# Designing a nanobody against Golgi SNAP receptor complex member 1

The target is Golgi SNAP receptor complex member 1, from Neoptera: MTDVVDLRKQARHLENEIDAKLVAFSKLGINTSARHVNADEIPLLDEEQVFENMASEIETLLSKLLFINERMSELQPNGAAMLHTMQRHKEILKDYKLEFNKIRNNFIARKDREDLLGSVRKEIE

The starting nanobody, numbered sequentially along its chain: QVQLVETGGGLVQPGGSLRLSCTASGFTYRFYWLTWYRQAPGKQRELVAVIVSSNGNANYTDSVRGRFTISRDNTKNMVYLQMNSLKPEDTAVYYCNVFPDDSWGQGTQVTVSS

Modelled complex:
């Protein structure tokens, strides 16, 4: 089979992986902030480190997808059907990048609020 | 509102070098993905290089790999494209684009001609 067919399969697999990781990333931002299992006895995991590790993983996958989309564009002739197909893949990547940015900005905003509240508590002491 | 300014283009002989700069302002995102594209006359705009601000990871299209280097200076909100071993086929208007805003500047012309 041609290189283009194989690249499209790779793009779909990567898109599915990104989708699953974005779901997990979104849950991490909500659940770890709102949930304390045993705060007095067991130290909480470093929420920022876990979040940044997942963010870095997703960024790497997004970069790979960008590269695969470029490879497909280079190998495909410029025709109306192929242009539509490549536009679809570009739109999917754009949507994933927007979702990633939304989740990360929400997490950063929450951590900024938590840091502010921590500073107020310190001053009272 | 995002503002993008590309600079550093010019006329250069084959084998020469240029350094393009992209200054981006007007956004407050801690994550951004800066991409260089180029558009030659009569062709579609094509990807050249990408850098992710959070970790500095870069990637390149095959036609420029090993010749071009994308880098950043977060203290100045600047991203650079160092272009070495330039060829006539690198002649194009070069644009930077900042995700997520998806804004474009006017571009900077690079002409490689003997």
């Amino acid at each position: 089979m041609t290189d283009v067919v194989d690249l499209r399969k790779q793009a779909r697999h990567l898109e599915n992986e990104i989708d699953a990781k974005l779901v997990a990333f979104s849950k991490l931002g909500i659940n770890t902030s709102a949930r304390h299992v045993n705060a007095d006895e067991i130290p909480l995991l470093d929420e920022e480190q876990v979040f940044e590790n997942m963010a870095s993983e997703i960024e790497t996958l997004l970069s790979k997808l960008l590269f695969i989309n470029e490879r497909m564009s280079e190998l495909q002739p410029n025709g109306a059907a192929m242009l539509h197909t490549m536009q679809r893949h570009k739109e999917i990547l754009k949507d994933y990048k927007l979702e990633f940015n939304k989740i990360r900005n929400n997490f950063i905003a929450r951590k900024d609020r938590e840091d502010l509240l921590g500073s107020v508590r310190k001053e009272i002491e | 509102q995002v503002q993008l300014v590309e600079t550093g283009g010019g006329l250069v002989q084959p084998g020469g070098s240029l350094r393009l700069s992209c200054t981006a302002s007007g956004f407050t995102y801690r994550f951004y993905w800066l991409t260089w594209y180029r558009q030659a006359p009569g062709k579609q705009r094509e990807l050249v290089a990408v850098i992710v601000s959070s970790n500095g990871n870069a990637n390149y299209t095959d036609s420029v790999r090993g010749r071009f280097t994308i880098s950043r200076d977060n203290t100045k909100n600047m991203v650079y494209l160092q272009m070495n071993s330039l060829k006539p086929e690198d002649t194009a208007v070069y644009y930077c684009n900042v995700f997520p805003d998806d804004s474009w500047g006017q571009g900077t012309q690079v002409t490689v001609s003997s």

All structures and binding outcomes here were computed rather than measured.

## The CDR2 edge and the central helical surface

The first candidate carried S54K+F99I, and its predicted interaction with the target suffered. In CDR2, S54 had hydrogen-bonded to target E59. Lysine only grazed target E52, although binder S53 picked up a bond to E59. In CDR3, F99 had rested against target K97, which the smaller isoleucine hardly reached. Either loss could have mattered.

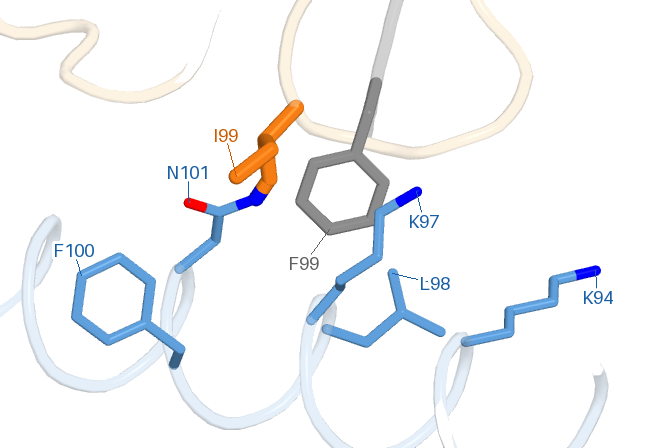
F99I near target K97 and N101, with the old side chain gray, the new one orange and target residues blue. These views use one predicted model apiece and draw its polar contacts as dashes; only those that persist from model to model count as bonds in the text.

Versus the starting design, W33N+P100H was probably the weaker binder. W33, in CDR1, had spread across target L62, S63, L66 and K97, whereas asparagine offered a hydrogen bond to the backbone of target E59. In CDR3, histidine kept proline's contact with target N101 and added a hydrogen bond. These polar gains apparently could not replace a broad aromatic surface.

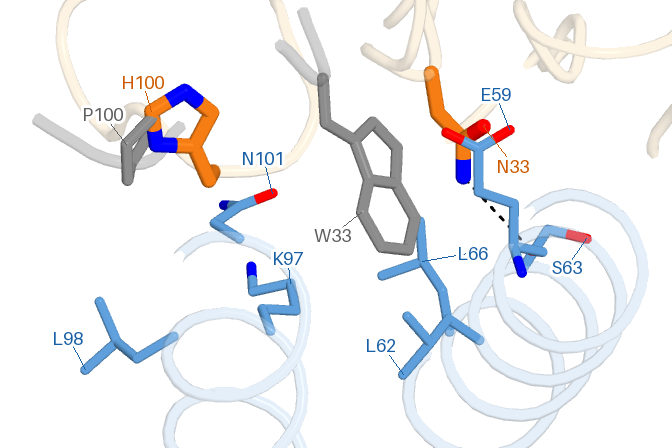
W33N+P100H with target E59, L62, S63, L66, K97 and N101.

For S54K+N55I, the predicted verdict was an equivalent binder. K54 traded serine's bond to target E59 for a salt bridge with target E52, and I55 settled against target S56, which asparagine had only brushed. Exposed salt bridges often earn little because water competes for both charges. The starting design remained the current lead.

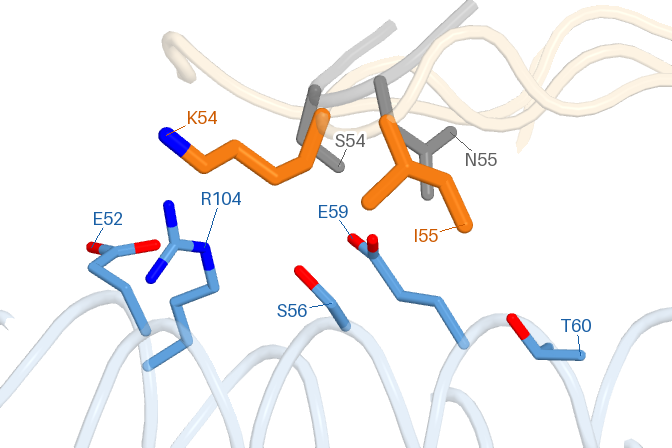
S54K+N55I near target E52, S56 and E59.

## Aromatic residues in CDR1 and CDR3

Y29F+F31Y had a favorable predicted effect on binding. Binder position 29 went from a marginal contact with target N105 to no consistent contact. F31 had leaned on target R104, while Y31 packed against target N105 and hydrogen-bonded to it, plausibly helped by the added hydroxyl. Its backbone also bonded to target K97, and binder S53 bonded to target E59. Neither substitution was tested alone, and both were carried forward in the new lead.

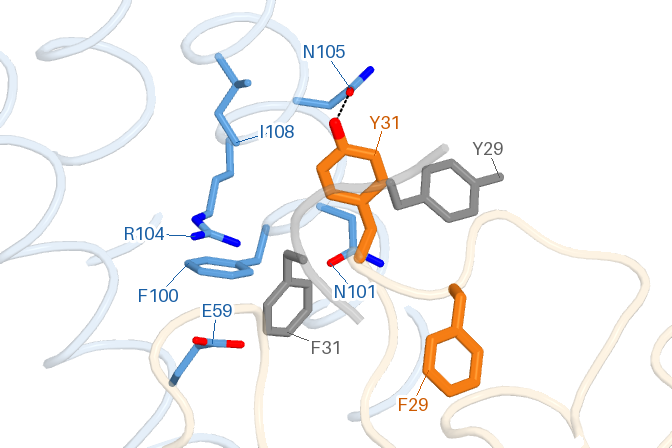
Y29F+F31Y near target N101, R104 and N105.

With Y32W+F99L, modelled binding deteriorated relative to the current lead. Binder Y32 had skimmed target N101, and tryptophan found no stable partner. In the lead, F99 spanned target L66, L93 and K97, but leucine reached only L66. Binder Y31 also lost its backbone bond to K97 and its packing on N105. As with isoleucine earlier, a branched side chain seemed a poor stand-in for the ring.

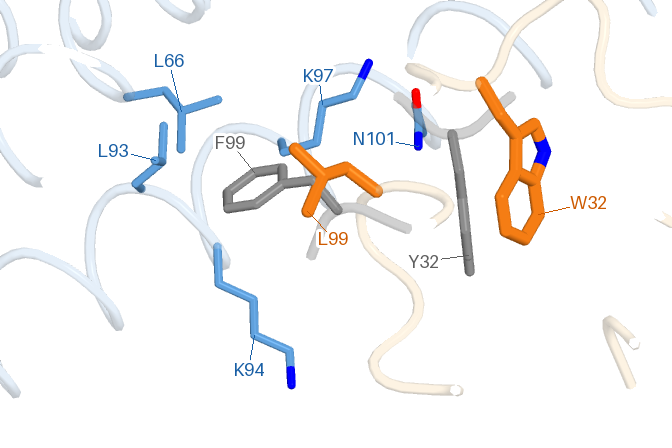
Y32W+F99L with target L66, L93, K97 and N101.

R30S+F99Y benefited the predicted interaction. Neither arginine nor serine at CDR1 position 30 had a lasting target contact. Y99 kept the packing on target L66, L93 and K97 and added a hydrogen bond to the backbone of target K94. Tyrosine probably suited this spot because its ring covered nonpolar surface while its hydroxyl found a partner, though R30S may have contributed too. Binder T61 also gained contact with target F67, while P100 lost contact with target L98. This candidate became the current lead, and all later ones carried its substitutions unless those positions changed again.

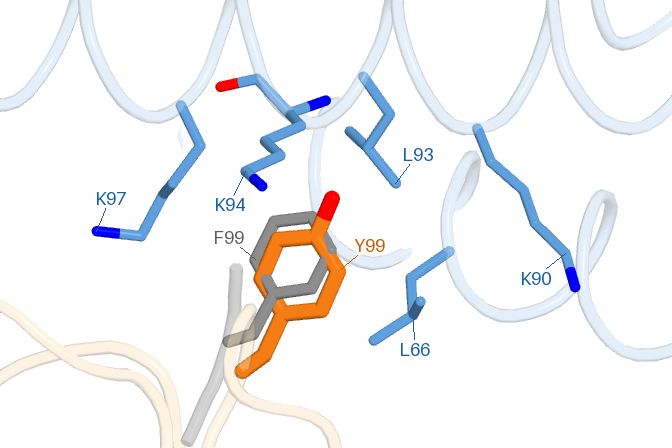
F99Y among target L66, L93, K94 and K97.

## The F67 patch and the loops beside K97

Against that lead, N59L+P100G was predicted to be a far weaker binder. In CDR2, leucine lay against target F67 just as asparagine had. P100 had packed on target K94, and glycine made no steady contact. The bonds from binder Y31 to target K97 and from Y99 to target K94 vanished, as did T61's contact with F67. Replacing rigid proline with flexible glycine may have loosened CDR3.

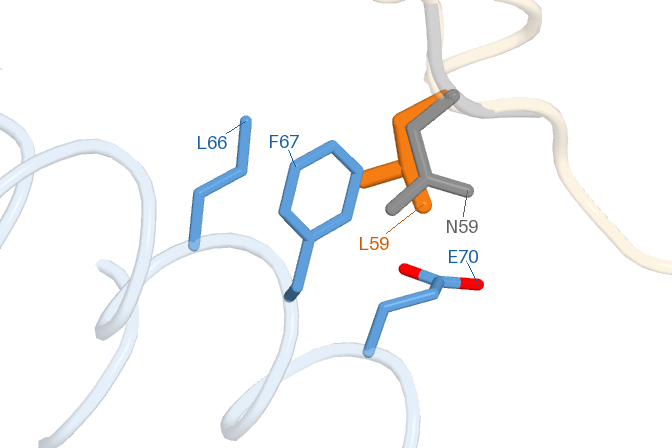
N59L beside target L66, F67 and E70, with the old binder laid onto the new pose.

The computed verdict on Y31T+W33D was a severely impaired binder. T31 lacked Y31's backbone bond to target K97 and only grazed target R104. W33 had hydrogen-bonded to target E59 as well as covering L62, S63, L66 and K97. Aspartate formed a salt bridge with K97, but gave up that packing and put a negative charge near E59, probably a costly exchange.

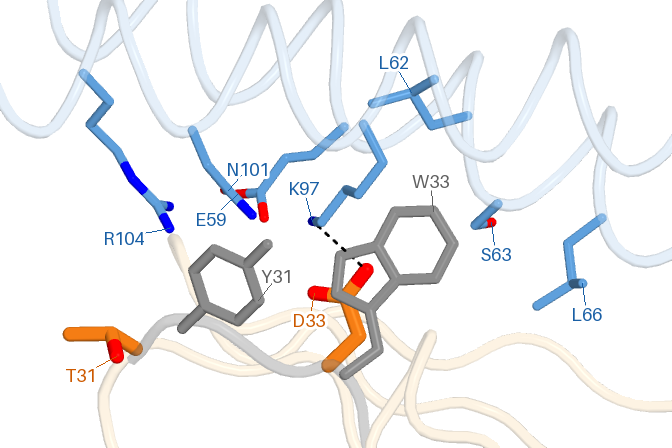
Y31T+W33D with target E59, L62, L66, K97 and R104.

Y31R+P100G was unfavorable for predicted binding. R31 hydrogen-bonded to target N105, but lost the backbone bond to target K97 and brought its positive charge close to target R104. G100 again gave up the contact with target K94, and binder Y99 again lost its bond there. That repetition suggested that proline helped position its neighbor.

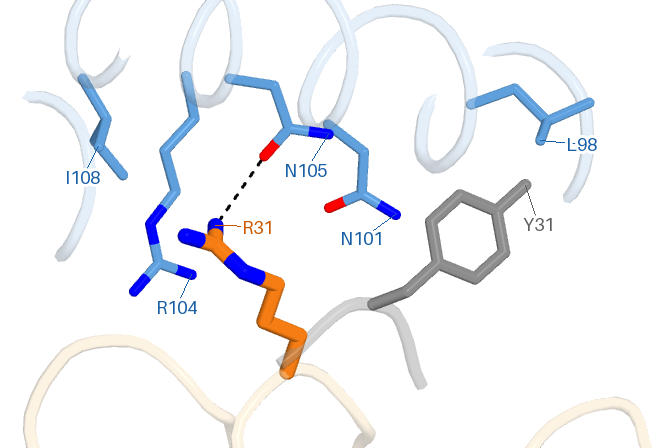
Y31R near target N101, R104 and N105.

Computed binding also declined with S53N+N59L. In CDR2, asparagine at 53 was as loosely engaged with target E59 as serine had been. L59 kept the contact with target F67 and extended to target S63, but binder T61 came off F67, as it had in the other N59L candidate. The contacts did not clearly explain the decline, but extra hydrophobicity beside F67 brought no evident reward.

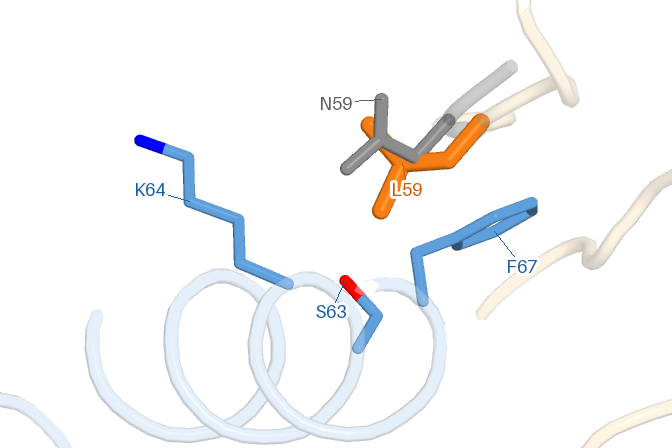
N59L beside target S63, K64 and F67.

## CDR3 and the tryptophan site

With Y99F+P100V, the modelled interaction suffered greatly. Lacking the hydroxyl, F99 lost the bond to target K94. It kept target L93 and K97 but slipped off L66. Valine packed on K97 instead of proline's partner, K94. Binder Y31 lost its backbone bond and framework Y37 left target E70, suggesting that the disturbance spread beyond CDR3.

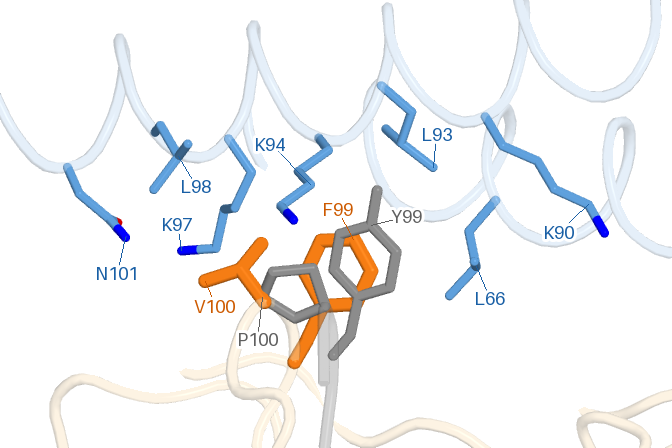
Y99F+P100V among target L66, L93, K94 and K97.

W33L+P100V was probably a much weaker binder than the current lead. L33 retained target L62 and S63, but lost tryptophan's reach to L66 and K97 and its bond to E59. V100 gave up target K94 and only brushed K97, L98 and N101. The nanobody shifted on the target, and Y37 again left E70. Hydrophobic character alone did not seem enough at these positions.

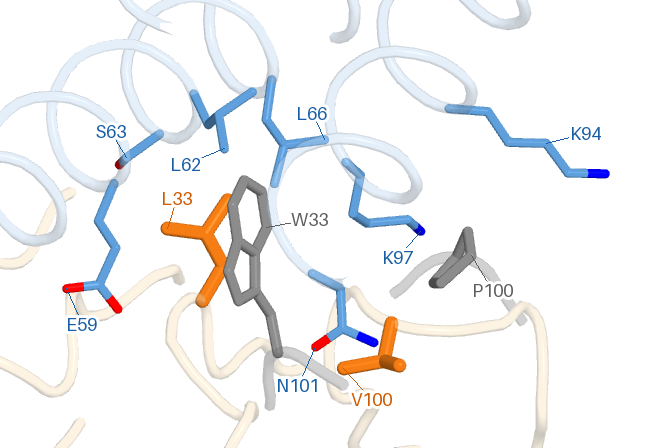
W33L+P100V with target E59, L62, S63, L66, K94 and K97.

For S53H+P100E, the prediction was a badly impaired binder. Where S53 had skimmed target E59, histidine packed against target R104 and hydrogen-bonded to it. E100 still touched target K94, but formed no salt bridge despite their opposite charges. Binder Y31 and Y99 lost their bonds to K97 and K94, hinting that proline's shape mattered more than simply touching that lysine.

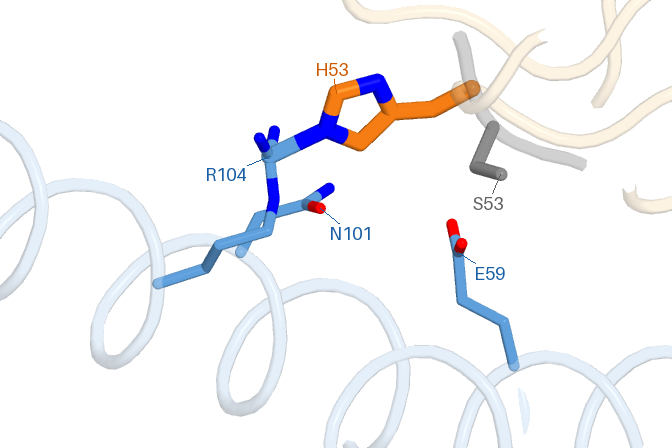
S53H near target E59, N101 and R104.

The expected effect of N55Q+Y99Q on binding was unfavorable. Binder position 55 swapped a faint contact with target S56 for one with E52. Q99 touched and hydrogen-bonded to target K97, but gave up L66, L93 and the backbone bond to K94, while binder Y31 lost its own bond. A polar tip without a ring apparently did only part of tyrosine's job.

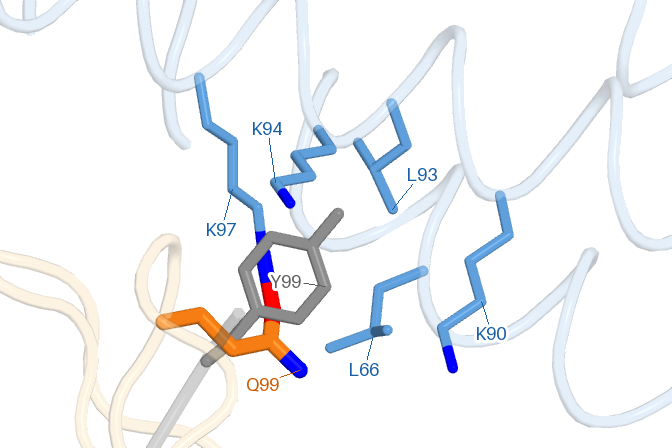
Y99Q among target L66, L93, K94 and K97.

Predicted binding deteriorated sharply with Y99M+P100G. Methionine lay against target L62, K97 and F100, abandoning tyrosine's contacts with L66, L93 and K94. G100 left K94 and only grazed target K97 and N101. Binder Y31 and W33 lost their holds on K97, and Y37 left target E70. Two flexible residues may have been unable to keep the loop seated.

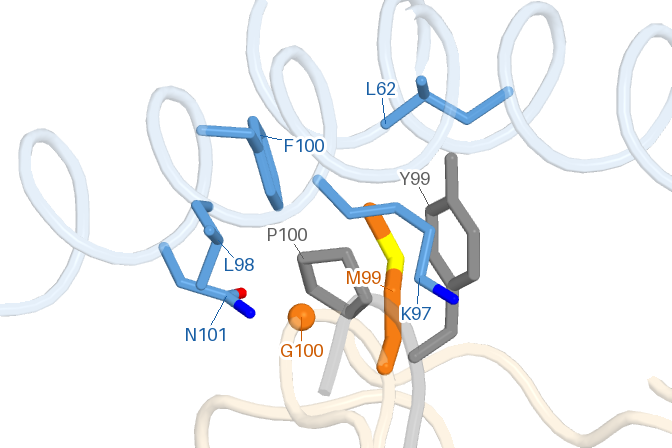
Y99M+P100G near target L62, K97, F100 and N101, with the old binder laid onto the new pose.

W33Y+S53Y greatly harmed the predicted interaction. The variant could not be placed on the target with confidence, so no new contacts could be compared with W33's broad footprint or S53's light touch on target E59. Shrinking one side chain while enlarging the other may have spoiled the fit, but the cause remained unclear.

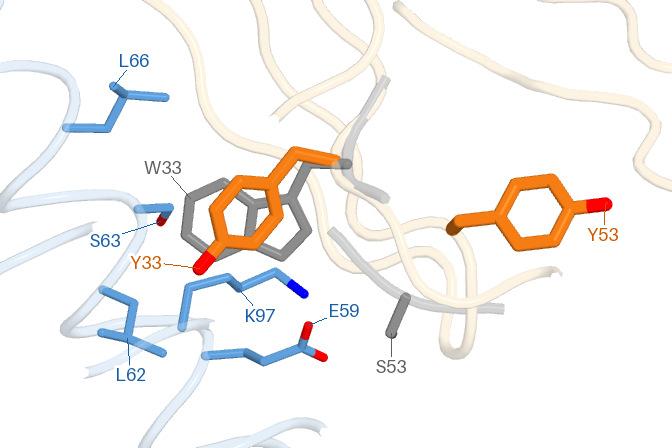
W33Y+S53Y near target E59, L62, S63, L66 and K97, with the variant laid onto the earlier design's pose.

## What the target wants from a binder

The best design overall carried Y29F+R30S+F31Y+F99Y. It was predicted to bind far better than the starting nanobody, with moderate confidence in the modelled interface.

Its sequence: QVQLVETGGGLVQPGGSLRLSCTASGFTFSYYWLTWYRQAPGKQRELVAVIVSSNGNANYTDSVRGRFTISRDNTKNMVYLQMNSLKPEDTAVYYCNVYPDDSWGQGTQVTVSS

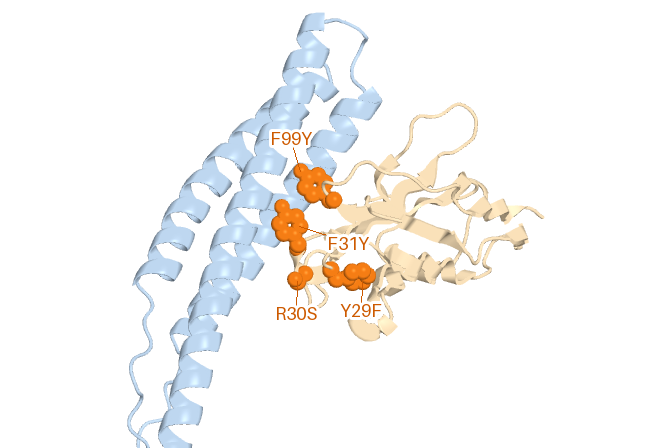
The final complex, with the target pale blue, the binder pale orange and side chains that differ from the start as orange spheres.

Because substitutions came in pairs, the preferences at single positions are inferences. The predictions favor large aromatic side chains over the target's helical surface. Binder W33 covered target L62, S63, L66 and K97 and bonded to E59. Binder Y99 covered L66, L93 and K97 and bonded to the backbone of K94. Beside it, they favor proline at 100, probably for loop shape, and in CDR1 they favor tyrosine at 31, whose backbone bonded to target K97.

Around that core, binder L47, V50, N59 and T61 surrounded target F67, Y37 and L47 met target E70, and V52 rested on target E59. Binder E46 sat near the like charge of target E74, a possible liability that went untested.

The predictions argue against smaller or non-aromatic side chains at binder positions 33 and 99, against replacing P100, and against like charges beside target E59 or R104. New hydrogen bonds and salt bridges did not appear to pay for lost aromatic packing.